Designing a nanobody against ribosomal protein L24

The target was 50S ribosomal protein L24 from Sulfolobales: MDKVKVVARLSNDLIKEYNIKRITVRKDDTVRVIRGDNFGFEGKVTQVYHDTGRIAIEGLTRKKSDGTPIYIRVHASKVEITKLNTNDPRRREIINRISSSKKGGSKER

The starting nanobody, numbered sequentially along its chain, was: QVKLEESGGGSVQTGGSLRLTCAASGRTSSIYAVGWFRQAPGKEREFVSGIFWDKGITGYADSVKGRFTISRDNAKNTVDLQMNSLKPEDTAIYYCAALVRKYKSGRPEDWDYWGQGTQVTVSS

A model of the two together, with the target as the first chain:
């Protein structure tokens, strides 16, 4: 069973800023739900589930029958990234490489 | 305040089409998103489709994806819901709603302004 890359689109503002349409979602990215029952919710990513392609978003929970809160896991295809977490230098390097890559129609640094 | 008025409801046969319109007036510059919700007899109000005001990004409930299309006309301050391939399960009162604060969830209780609703009836 292959791992699932958890990829989401960027907001139009971020696309203009970075010249990147989609990127792998990281913890502490800010996302907005653009499809499904939770449309309109925006918050920070608290966890990324690589086996299912889903994410948990801070504050987006439901209650189990016993009242315990549990995160609603939202598929990355249902969100857009509105703010990138750039605290990690490796992520900044990846972002820079992708945003400058135009040759051959394939992604390069 | 924001005021919302729905129109375009009615009766059609299974497989038919209807186009709903939500007209927004008042302080429309404060709108973050407009959504369509529906409530069938004996059921809770549920999200159908939404559109973000600034970027025009659209969203759909899984039950209507591929059949319904939401669109916006900036000149008229209207949001339309084109409903194709209608099924009896789509029978409901359809409500337009506006969200002016982006921290709210997509639950009906979190939306700030509501229209009066328009009946859609799909016969078999």
């Amino acid at each position: 069973m292959d791992k699932v890359k958890v990829v989401a689109r960027l907001s139009n503002d971020l696309i203009k800023e970075y010249n990147i349409k989609r990127i792998t979602v990281r913890k502490d990215d800010t996302v907005r739900v653009i499809r499904g029952d939770n449309f309109g919710f925006e918050g920070k990513v608290t966890q990324v589930y690589h086996d299912t392609g889903r994410i948990a978003i801070e504050g987006l929970t439901r209650k189990k029958s016993d009242g315990t809160p549990i995160y609603i896991r939202v598929h990355a295809s249902k969100v857009e990234i509105t703010k990138l977490n750039t605290n990690d230098p490796r992520r900044r390097e990846i972002i820079n490489r992708i945003s400058s890559s135009k040759k051959g129609g394939s992604k390069e640094r | 305040q924001v005021k919302l008025e729905e129109s375009g409801g009615g009766s059609v046969q299974t497989g038919g089409s209807l186009r709903l319109t939500c007209a927004a007036s008042g302080r429309t510059s404060s709108i973050y998103a407009v959504g369509w919700f529906r409530q069938a007899p004996g059921k809770e109000r549920e999200f159908v489709s939404g559109i973000f005001w600034d970027k025009g990004i659209t969203g759909y409930a899984d039950s209507v994806k591929g059949r319904f299309t939401i669109s916006r006309d900036n000149a008229k301050n209207t949001v339309d819901l084109q409903m194709n391939s209608l099924k009896p399960e789509d029978t409901a009162i359809y409500y337009c709603a506006a969200l002016v604060r982006k921290y709210k969830s997509g639950r009906p209780e979190d939306w700030d302004y509501w229209g009066q609703g328009t009946q859609v009836t799909v016969s078999s």

All structures and binding outcomes here came from computation, and none was measured.

The first mutant, Y32V+I51Y, put a small branched side chain in place of a CDR1 tyrosine and added an aromatic ring to CDR2. The starting nanobody had no reliable placement on the target, so none of its residues had contacts that could be trusted. Predicted affinity decreased, and the starting design remained the parent sequence, the best so far and the basis for further changes. The mutant's placement was also uncertain, leaving the decrease unexplained.

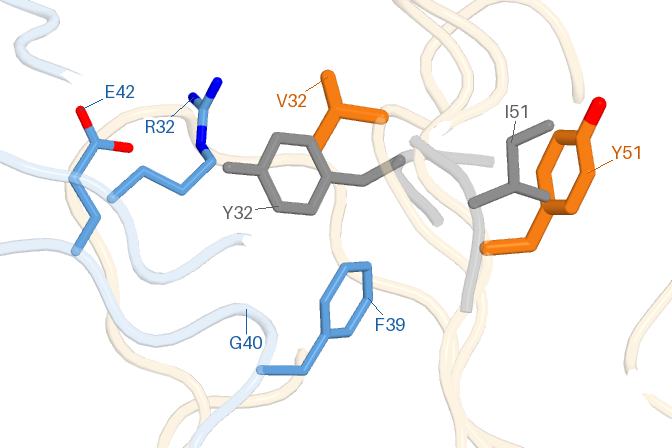
Y32V+I51Y with target R32, F39, G40 and E42, showing old side chains in gray, new ones in orange and target residues in blue. These views use one predicted model apiece and draw its polar contacts as dashes; the discussion ignores those that don't recur across predictions.

F52L replaced a CDR2 phenylalanine with leucine, keeping the position hydrophobic while removing its ring. Predicted affinity was essentially unchanged, and the parent sequence was kept. With neither version settled on the target, this said little about what position 52 would need in a defined interface.

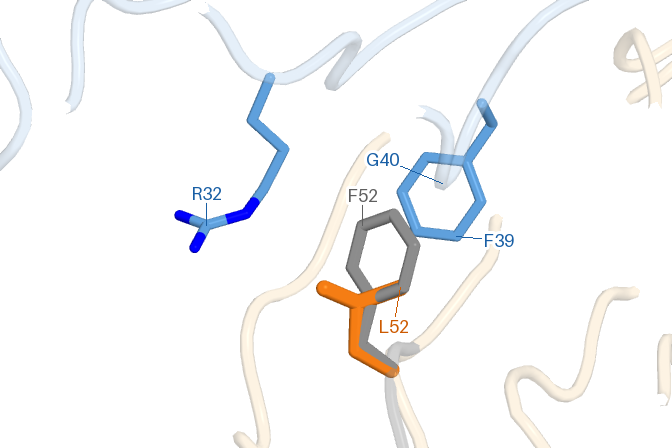
F52L with target R32, F39 and G40, the parent overlaid on the mutant's pose.

K102R+G106T exchanged one positive side chain for another in CDR3 and replaced a glycine in the same loop with threonine. The mutant underperformed in silico. Threonine restricts the backbone more than glycine does, but there was no dependable model of the complex to show whether that mattered.

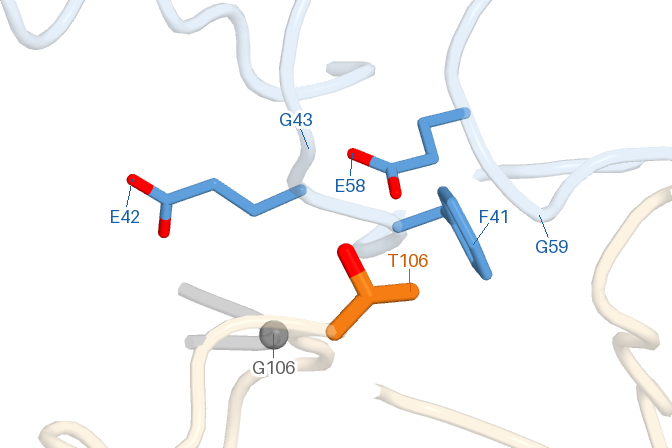
G106T with target F41, E42, E58 and G59, the parent overlaid on the mutant's pose.

K102G+K104Y removed two positive charges from CDR3, substituting a flexible glycine and an aromatic tyrosine. This mutant was predicted to bind worse than the parent sequence. Its position on the target stayed unresolved, and the effects of the two changes could not be separated.

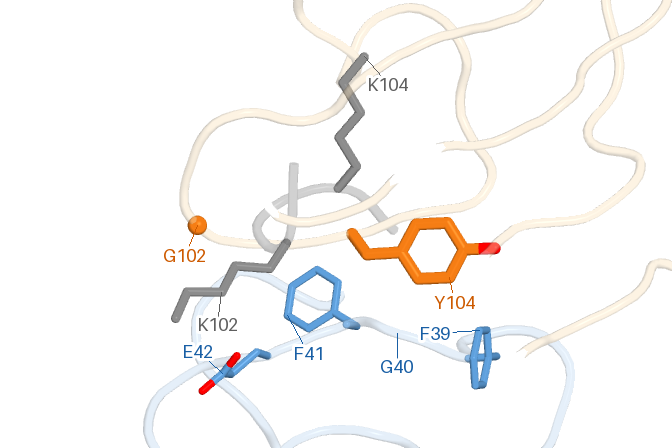
K102G+K104Y with target F39, G40, F41 and E42.

F52W+L99W placed tryptophan, the largest side chain, at one hydrophobic position in CDR2 and another in CDR3. Predicted affinity was lower. The added aromatic surface did not produce a convincing binding mode.

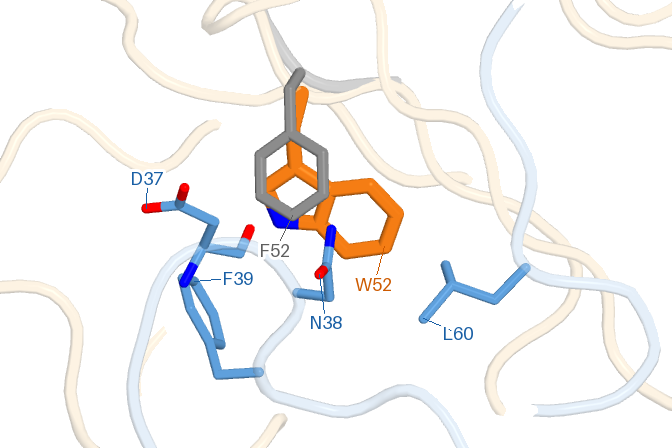
F52W with target D37, N38, F39 and L60, the parent overlaid on the mutant's pose.

F52L+G106R combined the leucine tried earlier with a long, positive side chain in place of the CDR3 glycine. Predicted affinity decreased, again without trustworthy contacts. Because F52L alone had been about neutral, the arginine was the likelier cause, although the changes might have interacted.

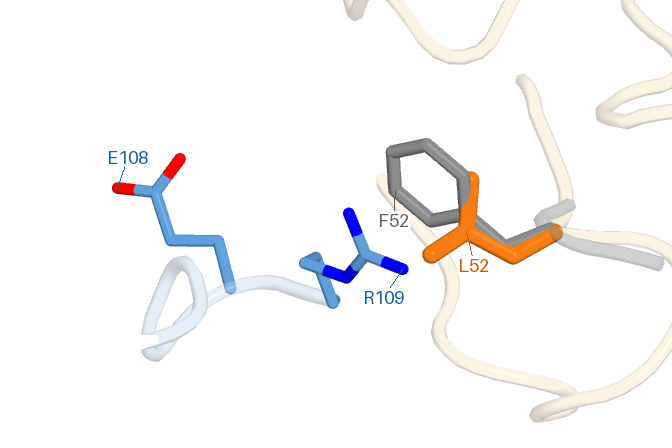
F52L with target E108 and R109, the parent overlaid on the double mutant's pose.

Y103K replaced a CDR3 tyrosine, whose partners were likewise undefined, with lysine. The mutant outperformed the parent sequence in silico and took its place. The nanobody now had a credible pose, in which its K103 lay against target F41. Lysine carries its charge at the end of a flexible hydrocarbon chain that can pack along an aromatic ring, and this may have fitted the site more easily than a broad, rigid tyrosine.

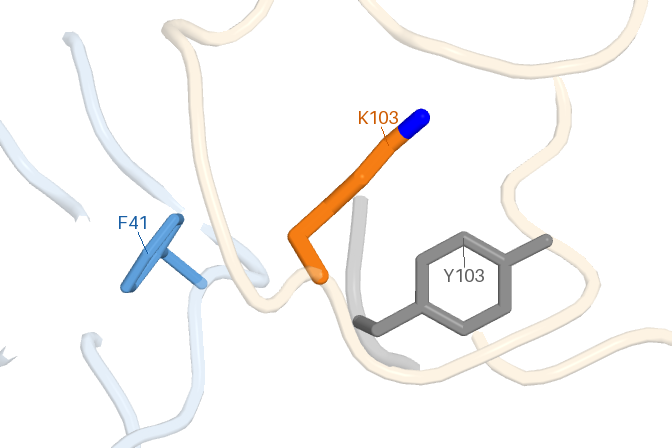
Y103K with target F41.

G50M+K103F enlarged a CDR2 glycine that grazed target F39 and put a ring in place of the lysine resting on target F41. The modelled interface deteriorated sharply, and the defined pose was lost. Methionine may have crowded target F39, or phenylalanine may have brought back the difficulty suspected for tyrosine at position 103. The pair did not distinguish these possibilities.

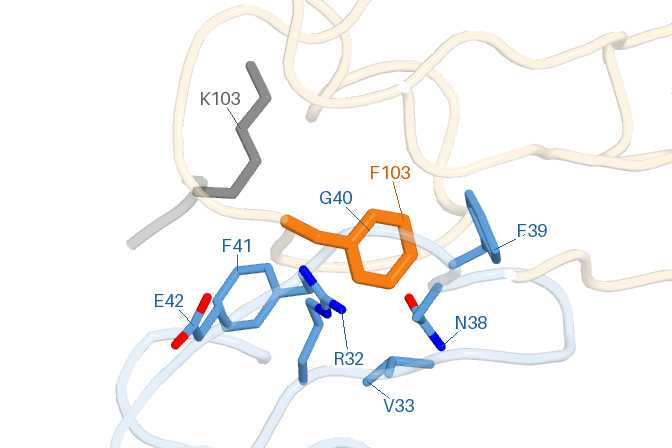
K103F with target F39, G40, F41 and E42, the mutant overlaid on the parent's pose.

A33F added a ring to a CDR1 alanine that made only light contact with target F39. Predicted affinity was much lower, and the nanobody could no longer be placed with confidence. Two phenylalanines can pack well together, but they need room, and the alanine probably occupied a space too tight for a ring.

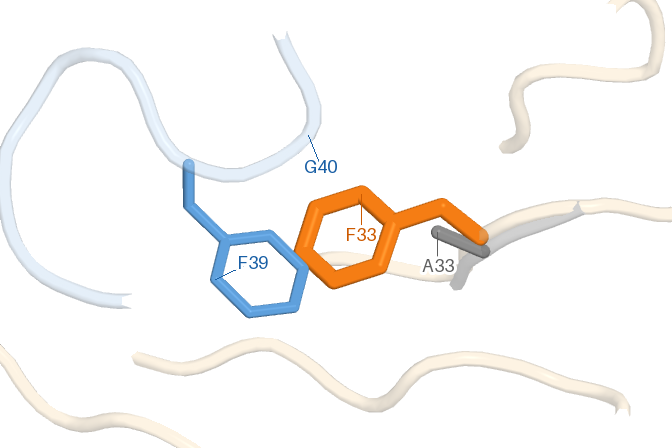
A33F with target F39 and G40, the mutant overlaid on the parent's pose.

T58V+K103E removed the hydroxyl from a CDR2 threonine that brushed target I34 and F39, and reversed the charge of the residue lying on target F41. The mutant was predicted to bind worse and had no reliable pose. Repulsion between the new glutamate and nearby target E42 was one plausible reason, though the valine could also have contributed.

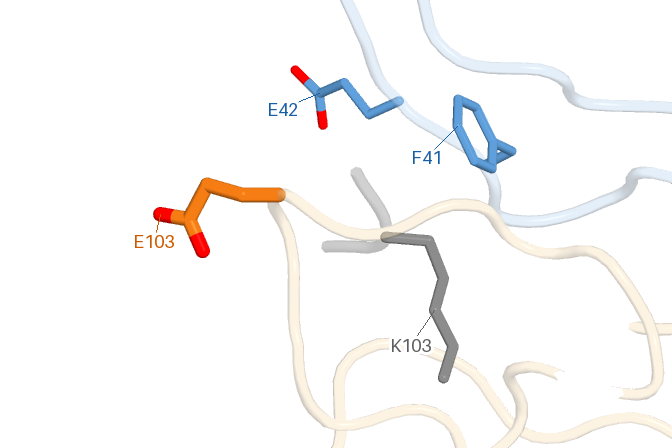
K103E with target F41 and E42, the mutant overlaid on the parent's pose.

D54E+G106L lengthened a CDR2 aspartate that just reached target R32, and put leucine at the CDR3 glycine that skimmed target F41, G59 and L60. Predicted affinity decreased greatly, and the placement became uncertain. Glutamate preserved the charge, so adding bulk where there had been no side chain seemed the more disruptive change, but neither was tested alone.

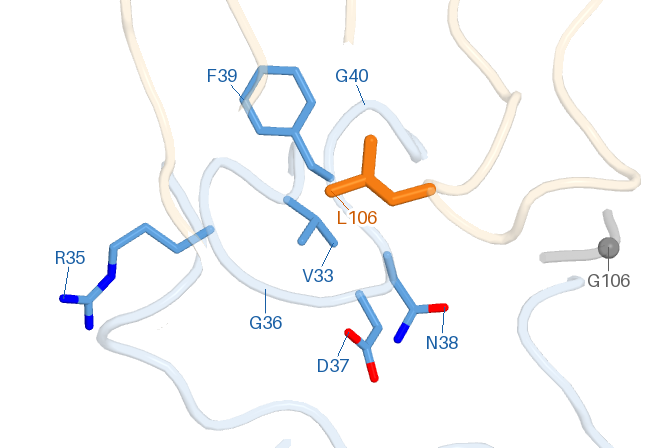
G106L with target V33 and R35 through G40, the mutant overlaid on the parent's pose.

I51L+F52Y made conservative changes at adjacent CDR2 positions. The isoleucine had only a glancing contact with target F39, whereas the phenylalanine sat against target R32, I34, F39 and G40. The modelled interface improved, and both changes joined Y103K in the parent sequence.

Nanobody Y52 retained the ring's packing and added hydrogen bonds to the backbone of target V33 and G40. Nanobody L51 remained marginal, while K103 in CDR3 gained packing against target G40. The tyrosine hydroxyl offered the most direct explanation, since it could engage polar backbone groups beside a ring that already fitted. A contribution from the leucine could not be excluded.

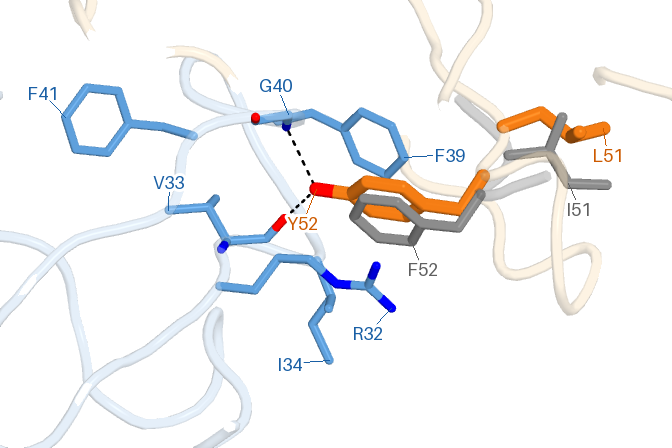
I51L+F52Y with target R32, V33, I34, F39, G40 and F41.

Y52L+G106L replaced that tyrosine, with its packing and backbone hydrogen bonds, and the glycine lying lightly against target N38, F41, G59 and L60. The mutant underperformed by a wide margin in silico, with no dependable pose. A leucine side chain could not make the tyrosine's hydrogen bonds. However, G106L had already appeared in another large decline, so the loss could not be assigned to position 52 alone.

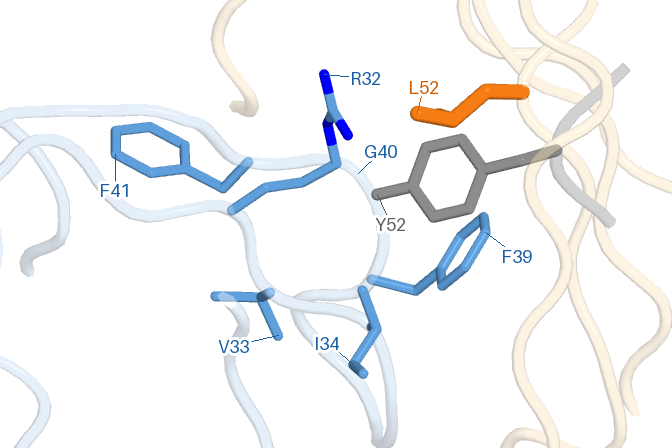
Y52L with target R32, V33, I34, F39, G40 and F41.

D54F+G59D changed two CDR2 residues, the aspartate at the edge of target R32 and a glycine in slight contact with target I34, R35 and F39. Predicted affinity was far lower, and the binding mode was no longer clear. Phenylalanine removed a negative charge near an arginine, while the new aspartate may have forced a charge against hydrophobic target residues. Either could have been costly.

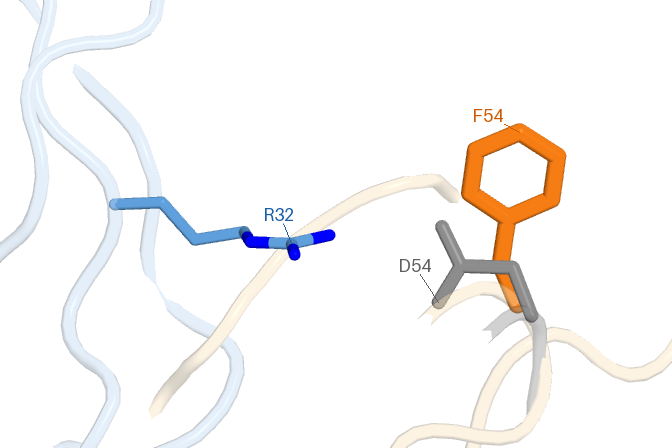
D54F with target R32, the mutant overlaid on the parent's pose.

S105L exchanged a small, polar CDR3 residue that grazed target F41 for a larger hydrophobic one. The mutant was predicted to bind much worse and lacked a credible placement. Although leucine is chemically a reasonable partner for phenylalanine, the loop may have needed serine's small size or its hydroxyl to hold its shape against the target.

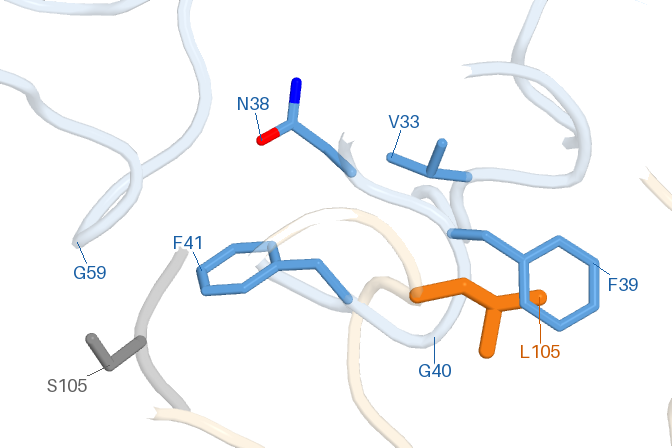
S105L with target N38, F39, G40, F41 and G59, the mutant overlaid on the parent's pose.

A33L put a branched aliphatic side chain at the CDR1 alanine that lightly touched target F39. The modelled interface deteriorated severely, leaving no contacts that could be relied on. Leucine and phenylalanine had now each caused a large decline as single changes here, which suggested that the problem was size rather than aromatic character.

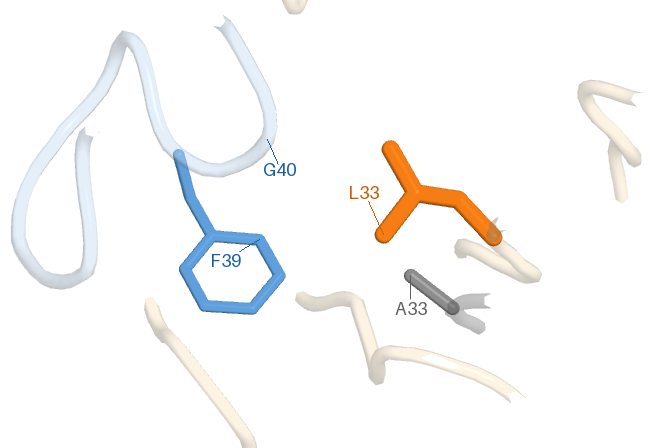
A33L with target F39 and G40.

K102S+K104Q replaced the CDR3 lysines on either side of K103 with neutral polar residues. Nanobody K102 had packed against target E42 and formed a salt bridge with it, while K104 had only brushed target F41. Predicted affinity increased greatly, and the mutant became the parent sequence.

The new S102 made only light contact with target G40 and E42, and the new Q104 still just reached target F41. Elsewhere, nanobody P108 gained packing against target D37, and nanobody Y32 lost a hydrogen bond to target R32. These contacts did not readily explain so large a gain. Breaking up a run of positive residues may have eased repulsion within CDR3 and let it settle better, and an exposed salt bridge is often worth little because water competes for both charges. Neither change could be credited alone. Removing these charges was also no guarantee, since K102G+K104Y had lowered predicted affinity in the starting design.

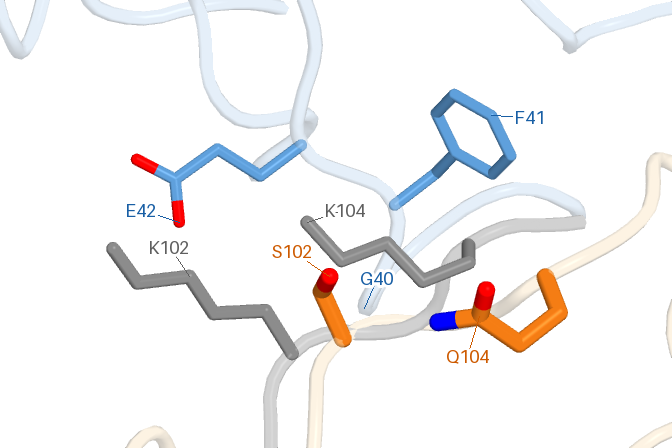
K102S+K104Q with target G40, F41 and E42.

G106S added a small polar side chain at the CDR3 glycine, which now skimmed target N38, G59, L60, T61 and I72. The mutant was predicted to bind far worse and was not kept. The nanobody adopted a different pose, in which its S106 formed a backbone-to-backbone hydrogen bond with target E42, bonded to the backbone of target E58 and packed against that residue. Even serine may have been incompatible with the space or backbone shape of the earlier pose. New contacts at one residue evidently did not make up for rearranging the interface.

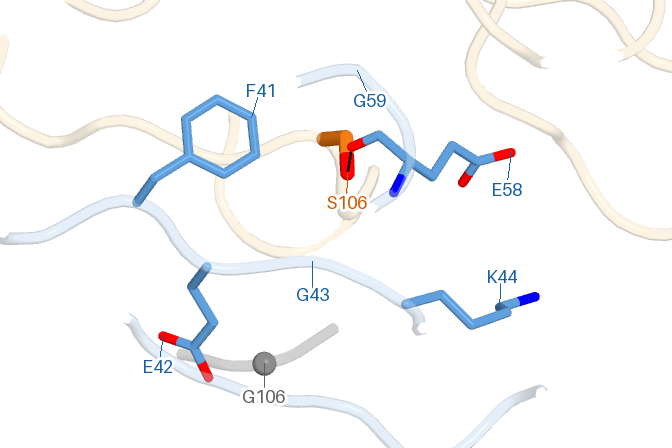
G106S with target F41, E42, E58 and G59, the parent overlaid on the mutant's pose.

The best design overall carried I51L+F52Y+K102S+Y103K+K104Q. It was predicted to bind far better than the starting nanobody, and its interface was modelled with moderate confidence. Its sequence was: QVKLEESGGGSVQTGGSLRLTCAASGRTSSIYAVGWFRQAPGKEREFVSGLYWDKGITGYADSVKGRFTISRDNAKNTVDLQMNSLKPEDTAIYYCAALVRSKQSGRPEDWDYWGQGTQVTVSS

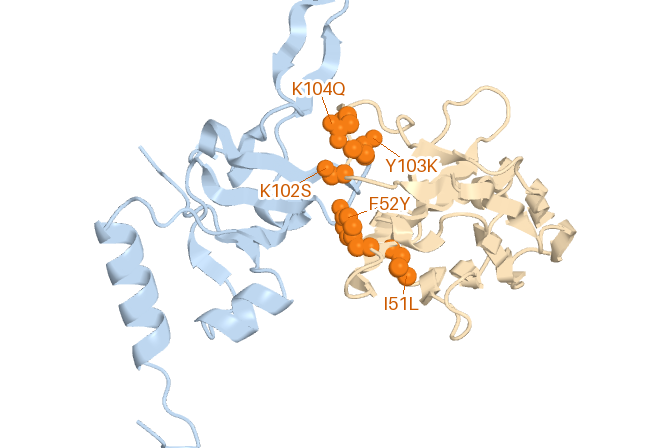
The whole final complex, with the target in pale blue, the nanobody in pale orange and side chains that differ from the start as orange spheres.

The predictions favored a binder that covered target F39, G40 and F41 and the neighboring stretch from R32 to D37, combining hydrophobic packing with hydrogen bonds to the backbone. At nanobody position 52 they favored tyrosine, introduced together with L51, whose ring packed while its hydroxyl could reach the target backbone. At position 103 they favored lysine, the only change to raise predicted affinity on its own. In the final model it lay against target G40 and F41 and shared a backbone hydrogen bond with target G40.

Hydrophobic nanobody residues surrounded this center, with F47 on target G36 and F39, I57 on target I34, L99 on target G40, P108 on target D37 and W111 on target F39. Among the nanobody's polar residues, Y32 hydrogen bonded to target E42, and D54 and K55 formed salt bridges with target R32 and D13, respectively. None of these supporting positions was tested singly, nor was the possibly unfavorable approach of nanobody K65 to the like charge of target R35.

The predictions also favored the neutral polar pair S102 and Q104 around nanobody K103, even at the cost of a salt bridge, and small residues where the nanobody ran close to the target. The clearest changes to avoid were enlargements of its A33, S105 and G106. Paired changes suggested similar caution about enlarging its G50 or G59, or placing an aromatic or acidic residue at position 103. On this surface, a small residue in light contact was generally best left small.